Designing a minibinder for a LexA-type DNA-binding domain

A tryptophan in one of the target's loops offers a binder a broad aromatic surface, flanked by glycine and proline. The target is a LexA repressor DNA-binding domain-containing protein from a Chloroflexota bacterium, and the sequence may cover just one domain. Every structure and binding effect described here is computed, and none is measured.

Target: MPAESKHSDSRQRRYDRLAVLDYIDTYIQTHQYSPSQRIIYRALKMSAPSVAHNALHALERQGLLTIKPMPRGWPTVLEITPLGVERLRQWRAEQEATSDEATQ

Starting minibinder, 87 residues: SELEREIEELEEEVEKSPPPGKRIVINQMLHSVKEELRDLKRMRREGGGGSSEAVEEAERQLREHLRFLKEFIEEARREQERREAAQ

Here is the predicted structure of the unmutated complex.
């Protein structure tokens, strides 16, 4: 069996939330509109819709995301804050540093 | 169809000149309207009796949402003009 480290739960939970923010940012850049909770839940293969809901509200409490209400009959809009953009940039740089596997 | 053409023209207008600060919101509203059109087309194809009350109601709702979106875009442009005139 391949040897893998599975003892870094606290780092993975923090990583999972920024991975959610990363998905939202990528989705917005690709589609020019924000994804729904259902799209997020399914795309990231979360165990329940409440996991996506909780992740979004945690990101908003941290000031990384705004959950903007919309007029009746229209879907909710997600916007990444300037702090969220900066935090995501740092996170992506960290991912590239730890994922330096493209060796020649 | 004329509805499809109208939606495409609105999308092109927004893409060329997005109202400042409202681009994502308007794009999301456009996506919702496009989904409604797709659903309407499906209803027309699958209904053998094609012009049912359900199809007519769906078309009426789509036209109402499209009218709202056009007014939302126009108001966003007027807000921009007012801000620029006040500077």
């Amino acid at each position: 069996m391949p040897a893998e480290s599975k003892h870094s739960d606290s780092r993975q939970r923090r990583y999972d939330r920024l991975a959610v923010l990363d998905y939202i940012d990528t989705y917005i850049q690709t589609h020019q509109y924000s994804p729904s909770q259902r799209i997020i839940y399914r795309a990231l293969k979360m165990s329940a819709p409440s996991v996506a809901h909780n992740a979004l509200h945690a990101l908003e409490r941290q000031g990384l995301l705004t959950i903007k209400p919309m007029p009746r009959g229209w879907p909710t809009v997600l916007e990444i804050t300037p702090l969220g953009v900066e935090r995501l940039r740092q996170w992506r740089a960290e991912q590239e540093a730890t994922s330096d596997e493209a060796t020649q | 169809s004329e509805l499809e053409r109208e939606i495409e023209e609105l999308e092109e207008e927004v893409e060329k000149s997005p109202p400042p600060g409202k681009r994502i919101v308007i794009n999301q509203m456009l996506h919702s309207v496009k989904e409604e059109l797709r659903d309407l087309k499906r209803m027309r194809r699958e209904g053998g009796g094609g012009s049912s009350e359900a199809v007519e109601e769906a078309e009426r709702q789509l036209r109402e949402h499209l009218r709202f979106l056009k007014e939302f875009i126009e108001e966003a442009r007027r807000e921009q003009e007012r801000r620029e005139a006040a500077q």

That tryptophan is target Trp74. The binder's second helix runs from it to a neighboring loop carrying target Gln32, Tyr33 and Ser34, while the third helix meets target Pro71 and Trp74. Each step mutates the working design, the best so far, and is compared with it.

Step 1. If Met29Arg is made, binding is likely to be far poorer. Binder Met29, in the second helix, lies against target Met70 and Trp74, whereas the arginine variant cannot be placed reliably on the target. A charged group probably suits these nonpolar neighbors badly. Met29 stays.

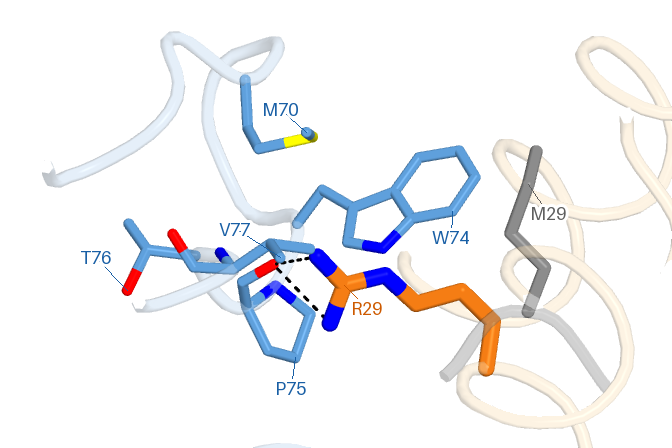
Met29Arg near target Met70 and Trp74, with the old side chain gray, the new one orange and target residues blue. Throughout, dashed lines are the polar contacts of just the one model drawn; only those that persist from model to model count as bonds in the text.

Step 2. Ser32Ile + Val33Leu: a worse binder, by prediction. Both original residues touch target Trp74 from the second helix, and the variant's placement is uncertain. The extra aliphatic bulk may crowd the ring, though either mutation could be responsible. Neither is kept.

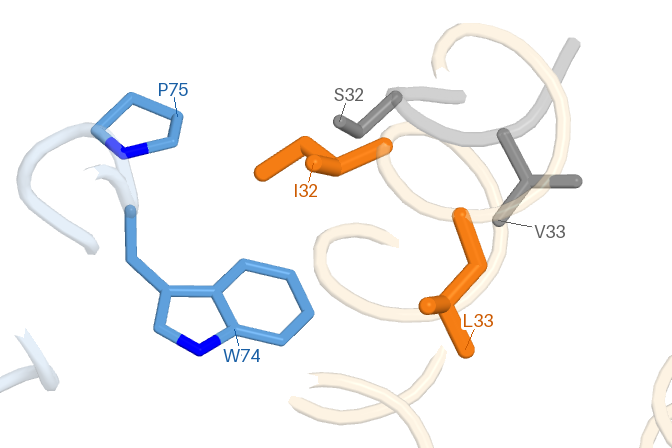
Ser32Ile + Val33Leu beside target Trp74 and Pro75.

Step 3. When Arg23His + Asn27Phe is modeled, the complex is destabilized. Both positions face target Gln32 from the second helix: binder Arg23 hydrogen-bonds to the residue, and binder Asn27 to its backbone. No dependable arrangement emerges for the variant. Histidine is shorter than arginine and phenylalanine has no polar group, so lost hydrogen bonds are a plausible cause. The pair is dropped.

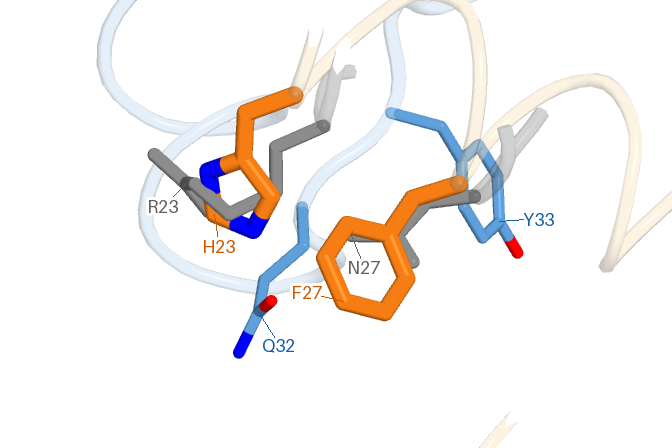
Arg23His + Asn27Phe near target Gln32 and Tyr33.

Step 4. With Ile24Val + His31Met, binding is likely to be poorer. In the second helix, binder Ile24 rests against target Ile28, Gln32 and Tyr33, while binder His31 touches and hydrogen-bonds to that tyrosine. The variant's contacts cannot be trusted, but valine has less reach and methionine is a poor hydrogen-bond partner, and either could matter. Both are discarded.

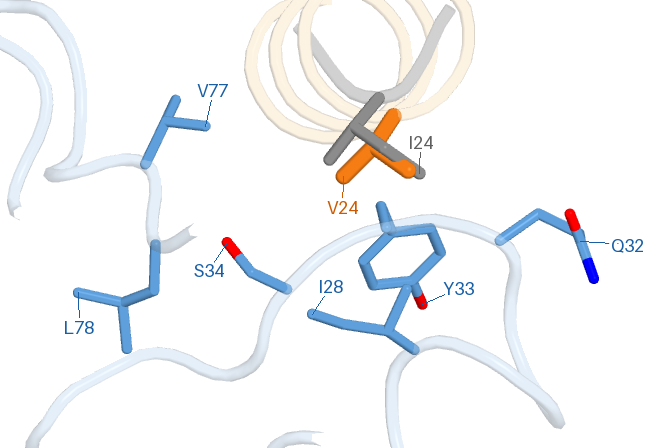
Ile24Val near target Ile28, Gln32 and Tyr33.

Step 5. Gly21Arg + Ser32His: a better predicted binder. Binder position 21, in a loop, has no lasting target contact before or after. Where binder Ser32 only touched target Trp74, histidine also meets Pro75 and hydrogen-bonds to the backbone of Gly73. Binder Ile24 meanwhile loses touch with target Tyr33. The new ring is a tempting explanation, but the mutations are not separated. Both enter the working design.

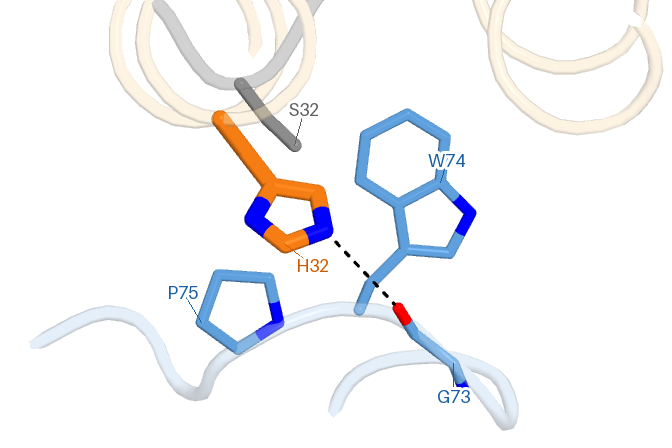
Ser32His beside target Gly73, Trp74 and Pro75.

Step 6. Modeling Gln28Tyr + His31Leu leaves the complex greatly destabilized. Binder Gln28, in the second helix, contacts target Tyr33 and Val77 and hydrogen-bonds to the side chain and backbone of Ser34. Binder His31 bonds to target Tyr33. The variant finds no convincing position, perhaps because tyrosine is too bulky or because leucine cannot hydrogen-bond. Neither is carried forward.

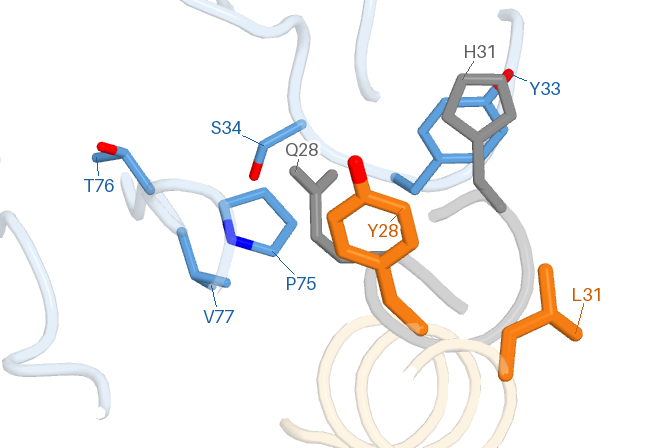
Gln28Tyr + His31Leu near target Tyr33, Ser34 and Val77.

Step 7. If Val25Ser + Asn27His is made, poorer binding is expected. Binder Val25, in the second helix, nestles against target Lys68, Met70 and Val77, whereas serine only grazes the lysine and valine. Binder His27 touches target Gln32 without asparagine's backbone hydrogen bond. Either loss could explain the result, and the pair is set aside.

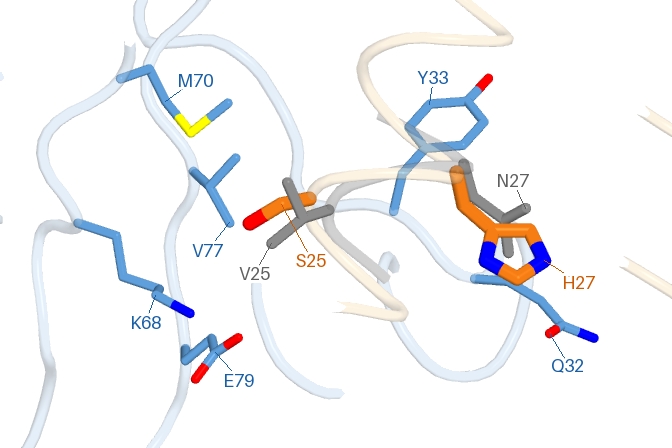
Val25Ser + Asn27His near target Gln32, Lys68, Met70 and Val77.

Step 8. His31Arg + His32Phe: a far worse binder in the prediction. The binder's histidines hydrogen-bond to target Tyr33 and the Gly73 backbone, respectively, and without them its placement becomes doubtful. Arginine is longer and charged, and phenylalanine offers no donor, but this step cannot apportion the effect. Both histidines stay.

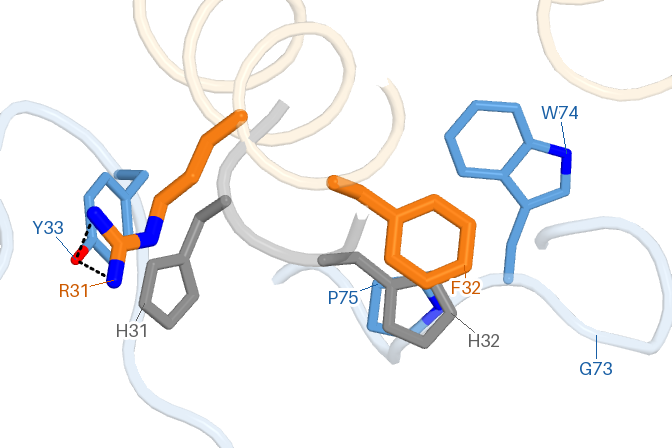
His31Arg + His32Phe near target Tyr33, Gly73, Trp74 and Pro75.

Step 9. When His31Asn is modeled, the complex is essentially unaffected. Asparagine, like histidine, touches and hydrogen-bonds to target Tyr33, suggesting that a compact polar group suffices. Elsewhere, binder Arg23 gains a hydrogen bond to target Gln32, and binder Val25 loses contact with target Lys68. The working design keeps His31.

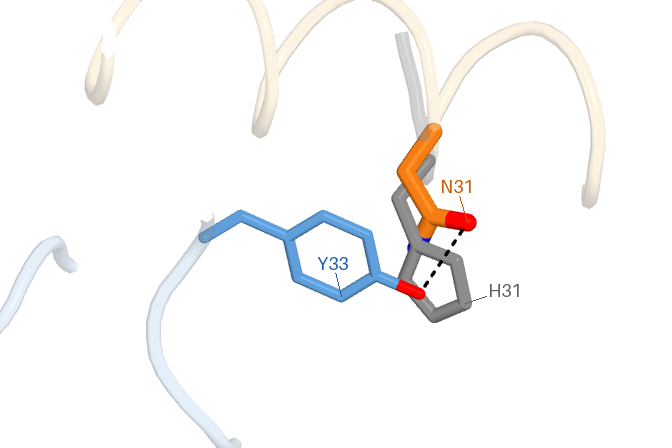
His31Asn beside target Tyr33.

Step 10. If Gln28Tyr is made alone, binding is likely to be far poorer. Glutamine's bonds to target Ser34 give way to a complex with no well-defined arrangement. This mutation is therefore sufficient for a loss like that in step 6, probably because the ring does not fit among target Tyr33, Ser34 and Val77. It is rejected.

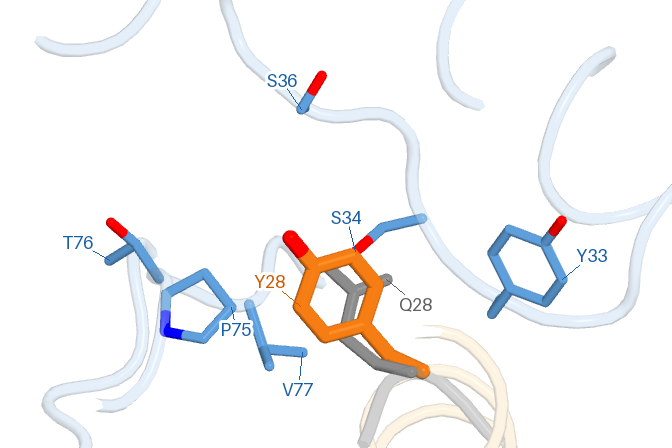
Gln28Tyr among target Tyr33, Ser34, Thr76 and Val77.

Step 11. His32Phe: no real change in predicted binding. Phenylalanine keeps the contacts with target Trp74 and Pro75 but gives up the Gly73 hydrogen bond, so a ring may matter more here than that bond. The loss in step 8 now points to binder Arg31, alone or in combination. His32 is retained.

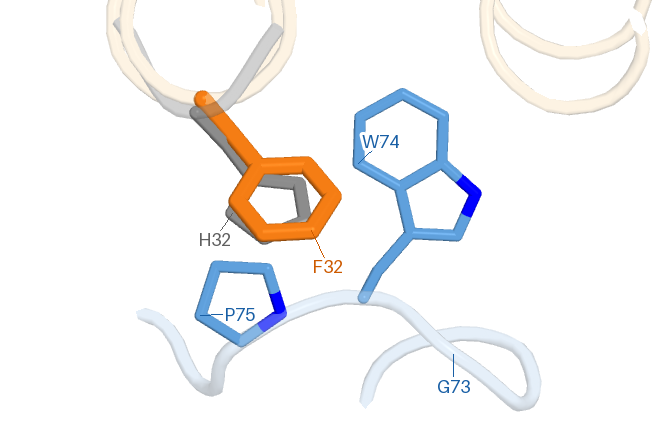
His32Phe beside target Gly73, Trp74 and Pro75.

Step 12. When Gln28Ile + Met29Leu is modeled, the complex is strongly destabilized. The variant has no reliable position on the target. Isoleucine's side chain cannot reproduce glutamine's bonds to target Ser34, and branched leucine may fit target Met70 and Trp74 less well than flexible methionine. The effects cannot be separated, and neither mutation is kept.

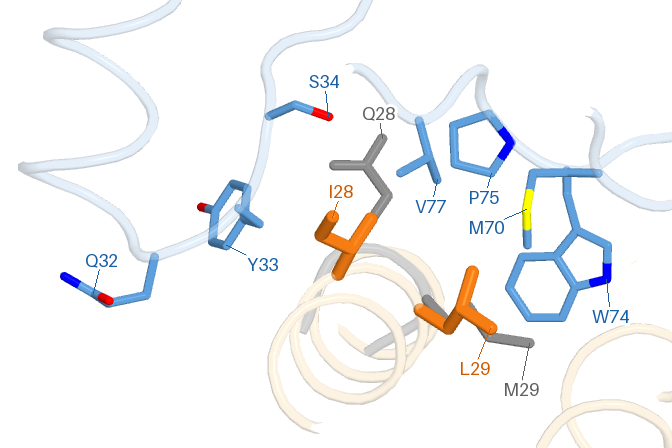
Gln28Ile + Met29Leu near target Ser34, Met70, Trp74 and Val77.

Step 13. With Gln28Arg + Leu69Arg, far poorer binding is expected. Binder Gln28 bonds to target Ser34, while binder Leu69, in the third helix, only brushes target Trp74. The variant's contacts are uncertain. Arginine may be too long for position 28, or its charge at 69 may disturb the binder's own packing. Both are dropped.

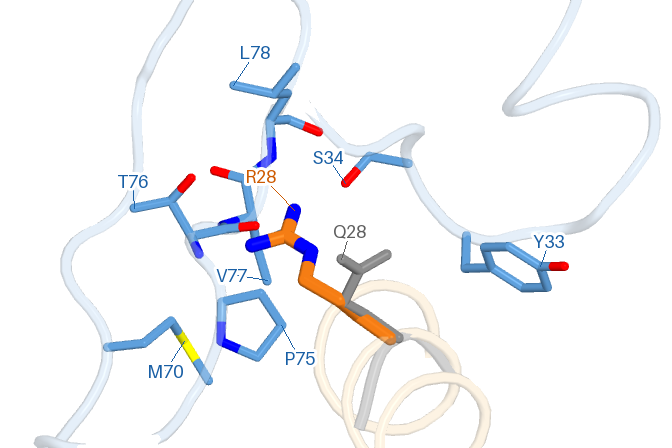
Gln28Arg near target Tyr33, Ser34 and Val77, with the variant overlaid on the earlier design's pose.

Step 14. Ile24His + Asn27Leu: a worse predicted binder. Binder Ile24 contacts target Ile28 and Gln32, whereas histidine instead touches and hydrogen-bonds to target Glu79. Leucine forfeits asparagine's bond to the target Gln32 backbone and only skims that residue and Tyr33. Binder Val25 also loses target Lys68. The new bond apparently fails to repay these losses, and the pair is discarded.

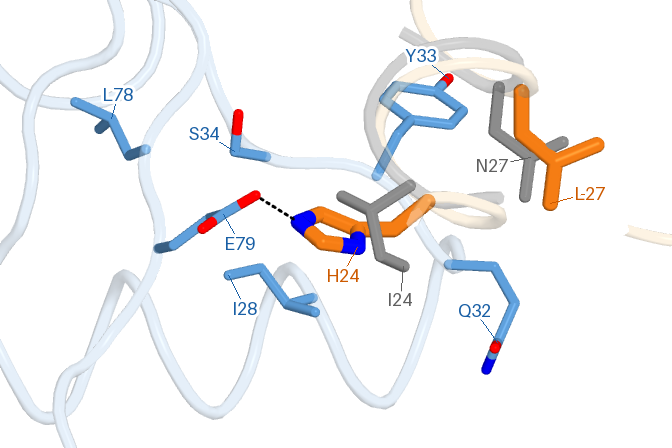
Ile24His + Asn27Leu near target Ile28, Gln32, Tyr33 and Glu79.

Step 15. When His65Lys + Phe68Tyr is modeled, the complex is stabilized. Both positions lie in the third helix. Binder His65 touched target Trp74, and lysine keeps that contact while reaching Gly73 and hydrogen-bonding to its backbone. Binder Tyr68, like phenylalanine, lies against target Pro71 and Trp74. Binder Arg23 also regains its bond to target Gln32. The shares of the gain are unresolved, and both mutations join the working design.

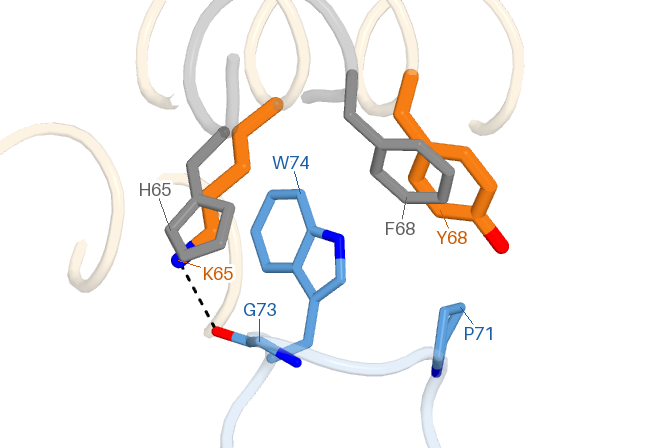
His65Lys + Phe68Tyr beside target Pro71, Gly73 and Trp74.

Step 16. If Lys65Met is made, binding is likely to be poorer. Methionine still touches target Trp74 but loses Gly73, and binder Arg23 loses its bond to target Gln32. Since the two side chains are similar in shape, the comparison suggests that lysine's amino group contributes, probably by bonding to the backbone carbonyl. Lys65 stays.

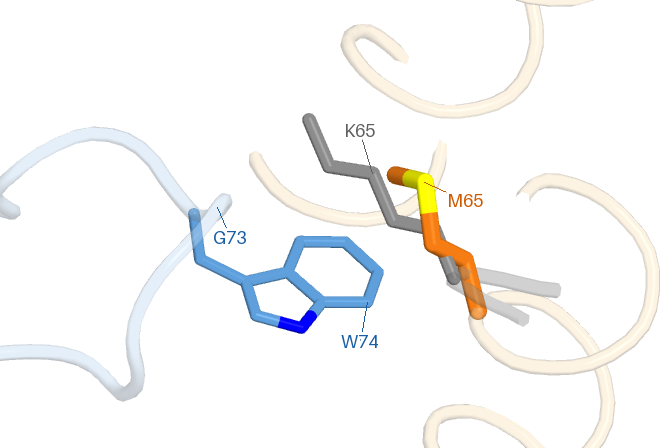
Lys65Met beside target Gly73 and Trp74.

Step 17. Gln28Thr: a better binder, by prediction. Threonine keeps the hydrogen bond to the target Ser34 backbone and sits against Ser34 and Val77. It gives up glutamine's contact with target Tyr33 and its bonds to the Ser34 side chain and Thr76 backbone. Improvement despite those losses suggests a tight space best filled by a small polar residue, consistent with the outcomes of variants carrying tyrosine, isoleucine or arginine here. Thr28 is carried forward.

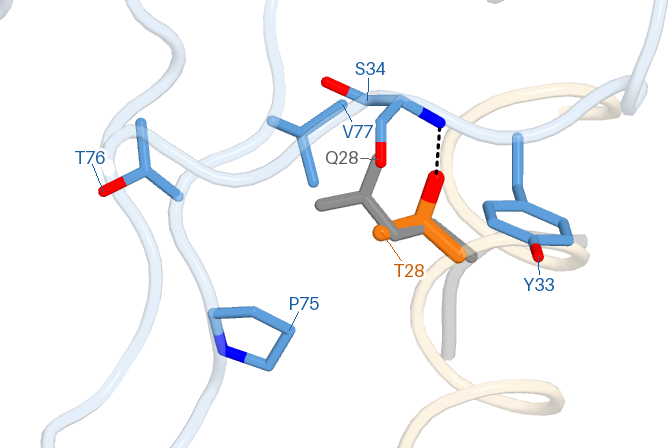
Gln28Thr among target Tyr33, Ser34, Thr76 and Val77.

Step 18. Modeling Tyr68Arg + Leu69Asp leaves the complex greatly destabilized. Binder Arg68 keeps tyrosine's contact with target Trp74 but loses Pro71, and binder Asp69 hydrogen-bonds to the tryptophan that leucine only brushed. Binder His32 and Val33 both lose target Trp74, while binder Thr28 trades packing against target Ser34 for Pro75. The charged pair seems to disrupt the enclosure of the tryptophan, and it is rejected.

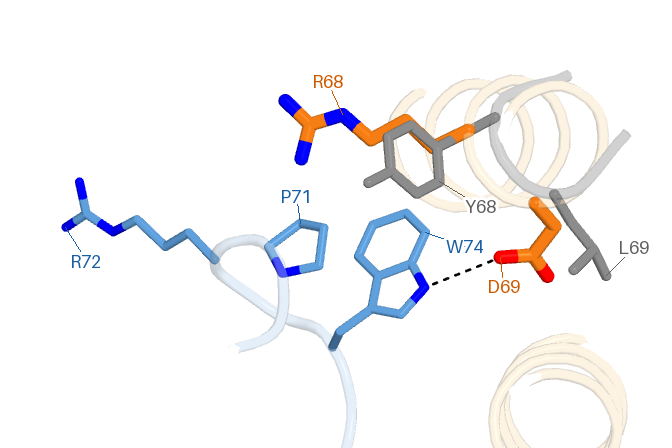
Tyr68Arg + Leu69Asp near target Pro71, Arg72 and Trp74.

Step 19. If Val25Thr is made, binding is likely to be comparable. Threonine preserves valine's contacts with target Met70 and Val77 and hydrogen-bonds to target Lys68, which valine simply touched. Their shared branched shape, absent from the serine of step 7, may be what counts. Val25 is retained.

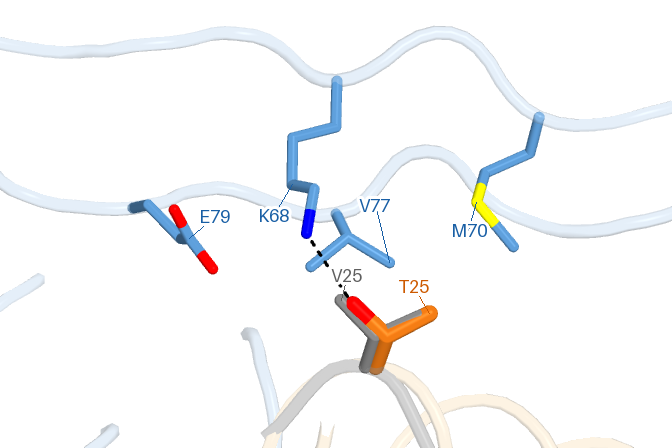
Val25Thr near target Lys68, Met70 and Val77.

The best design overall comes from step 17 and carries Gly21Arg + Gln28Thr + Ser32His + His65Lys + Phe68Tyr. It is predicted to bind far better than the starting design, and its interface is modeled with confidence.

Final minibinder: SELEREIEELEEEVEKSPPPRKRIVINTMLHHVKEELRDLKRMRREGGGGSSEAVEEAERQLREKLRYLKEFIEEARREQERREAAQ

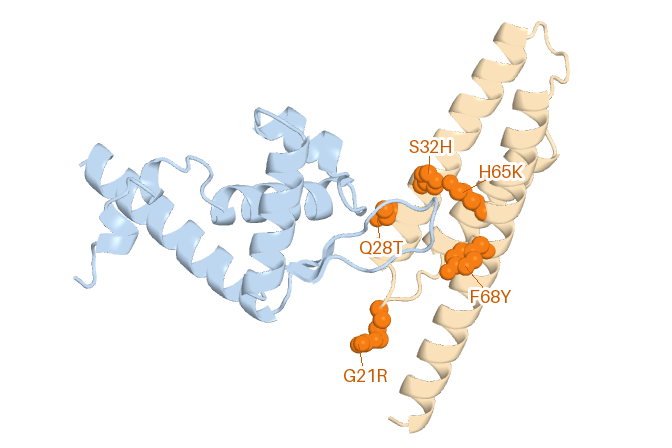
The whole final complex, with the target pale blue, the binder pale orange and side chains that differ from the start as orange spheres.

The predictions favor a binder that surrounds target Trp74 from two helices. On the binder, that means methionine at 29, a histidine or phenylalanine ring at 32, valine at 33 and an aromatic residue at 68, with lysine at 65 reaching the target Gly73 backbone. Along the rest of the second helix, they favor small, polar threonine at 28 for the target Ser34 backbone, valine or threonine at 25 against target Met70 and Val77, and histidine or asparagine at 31 beside target Tyr33. Binder Ile24 and Asn27 appear worth keeping near target Gln32, though they are only ever changed in pairs.

The predictions disfavor a bulky ring at binder position 28, arginine at 29 and the loss of the amino group at 65. On evidence from paired mutations, they also argue against isoleucine or arginine at 28, arginine at 31, charges at 68 and 69, and gaining a hydrogen bond at the expense of close packing.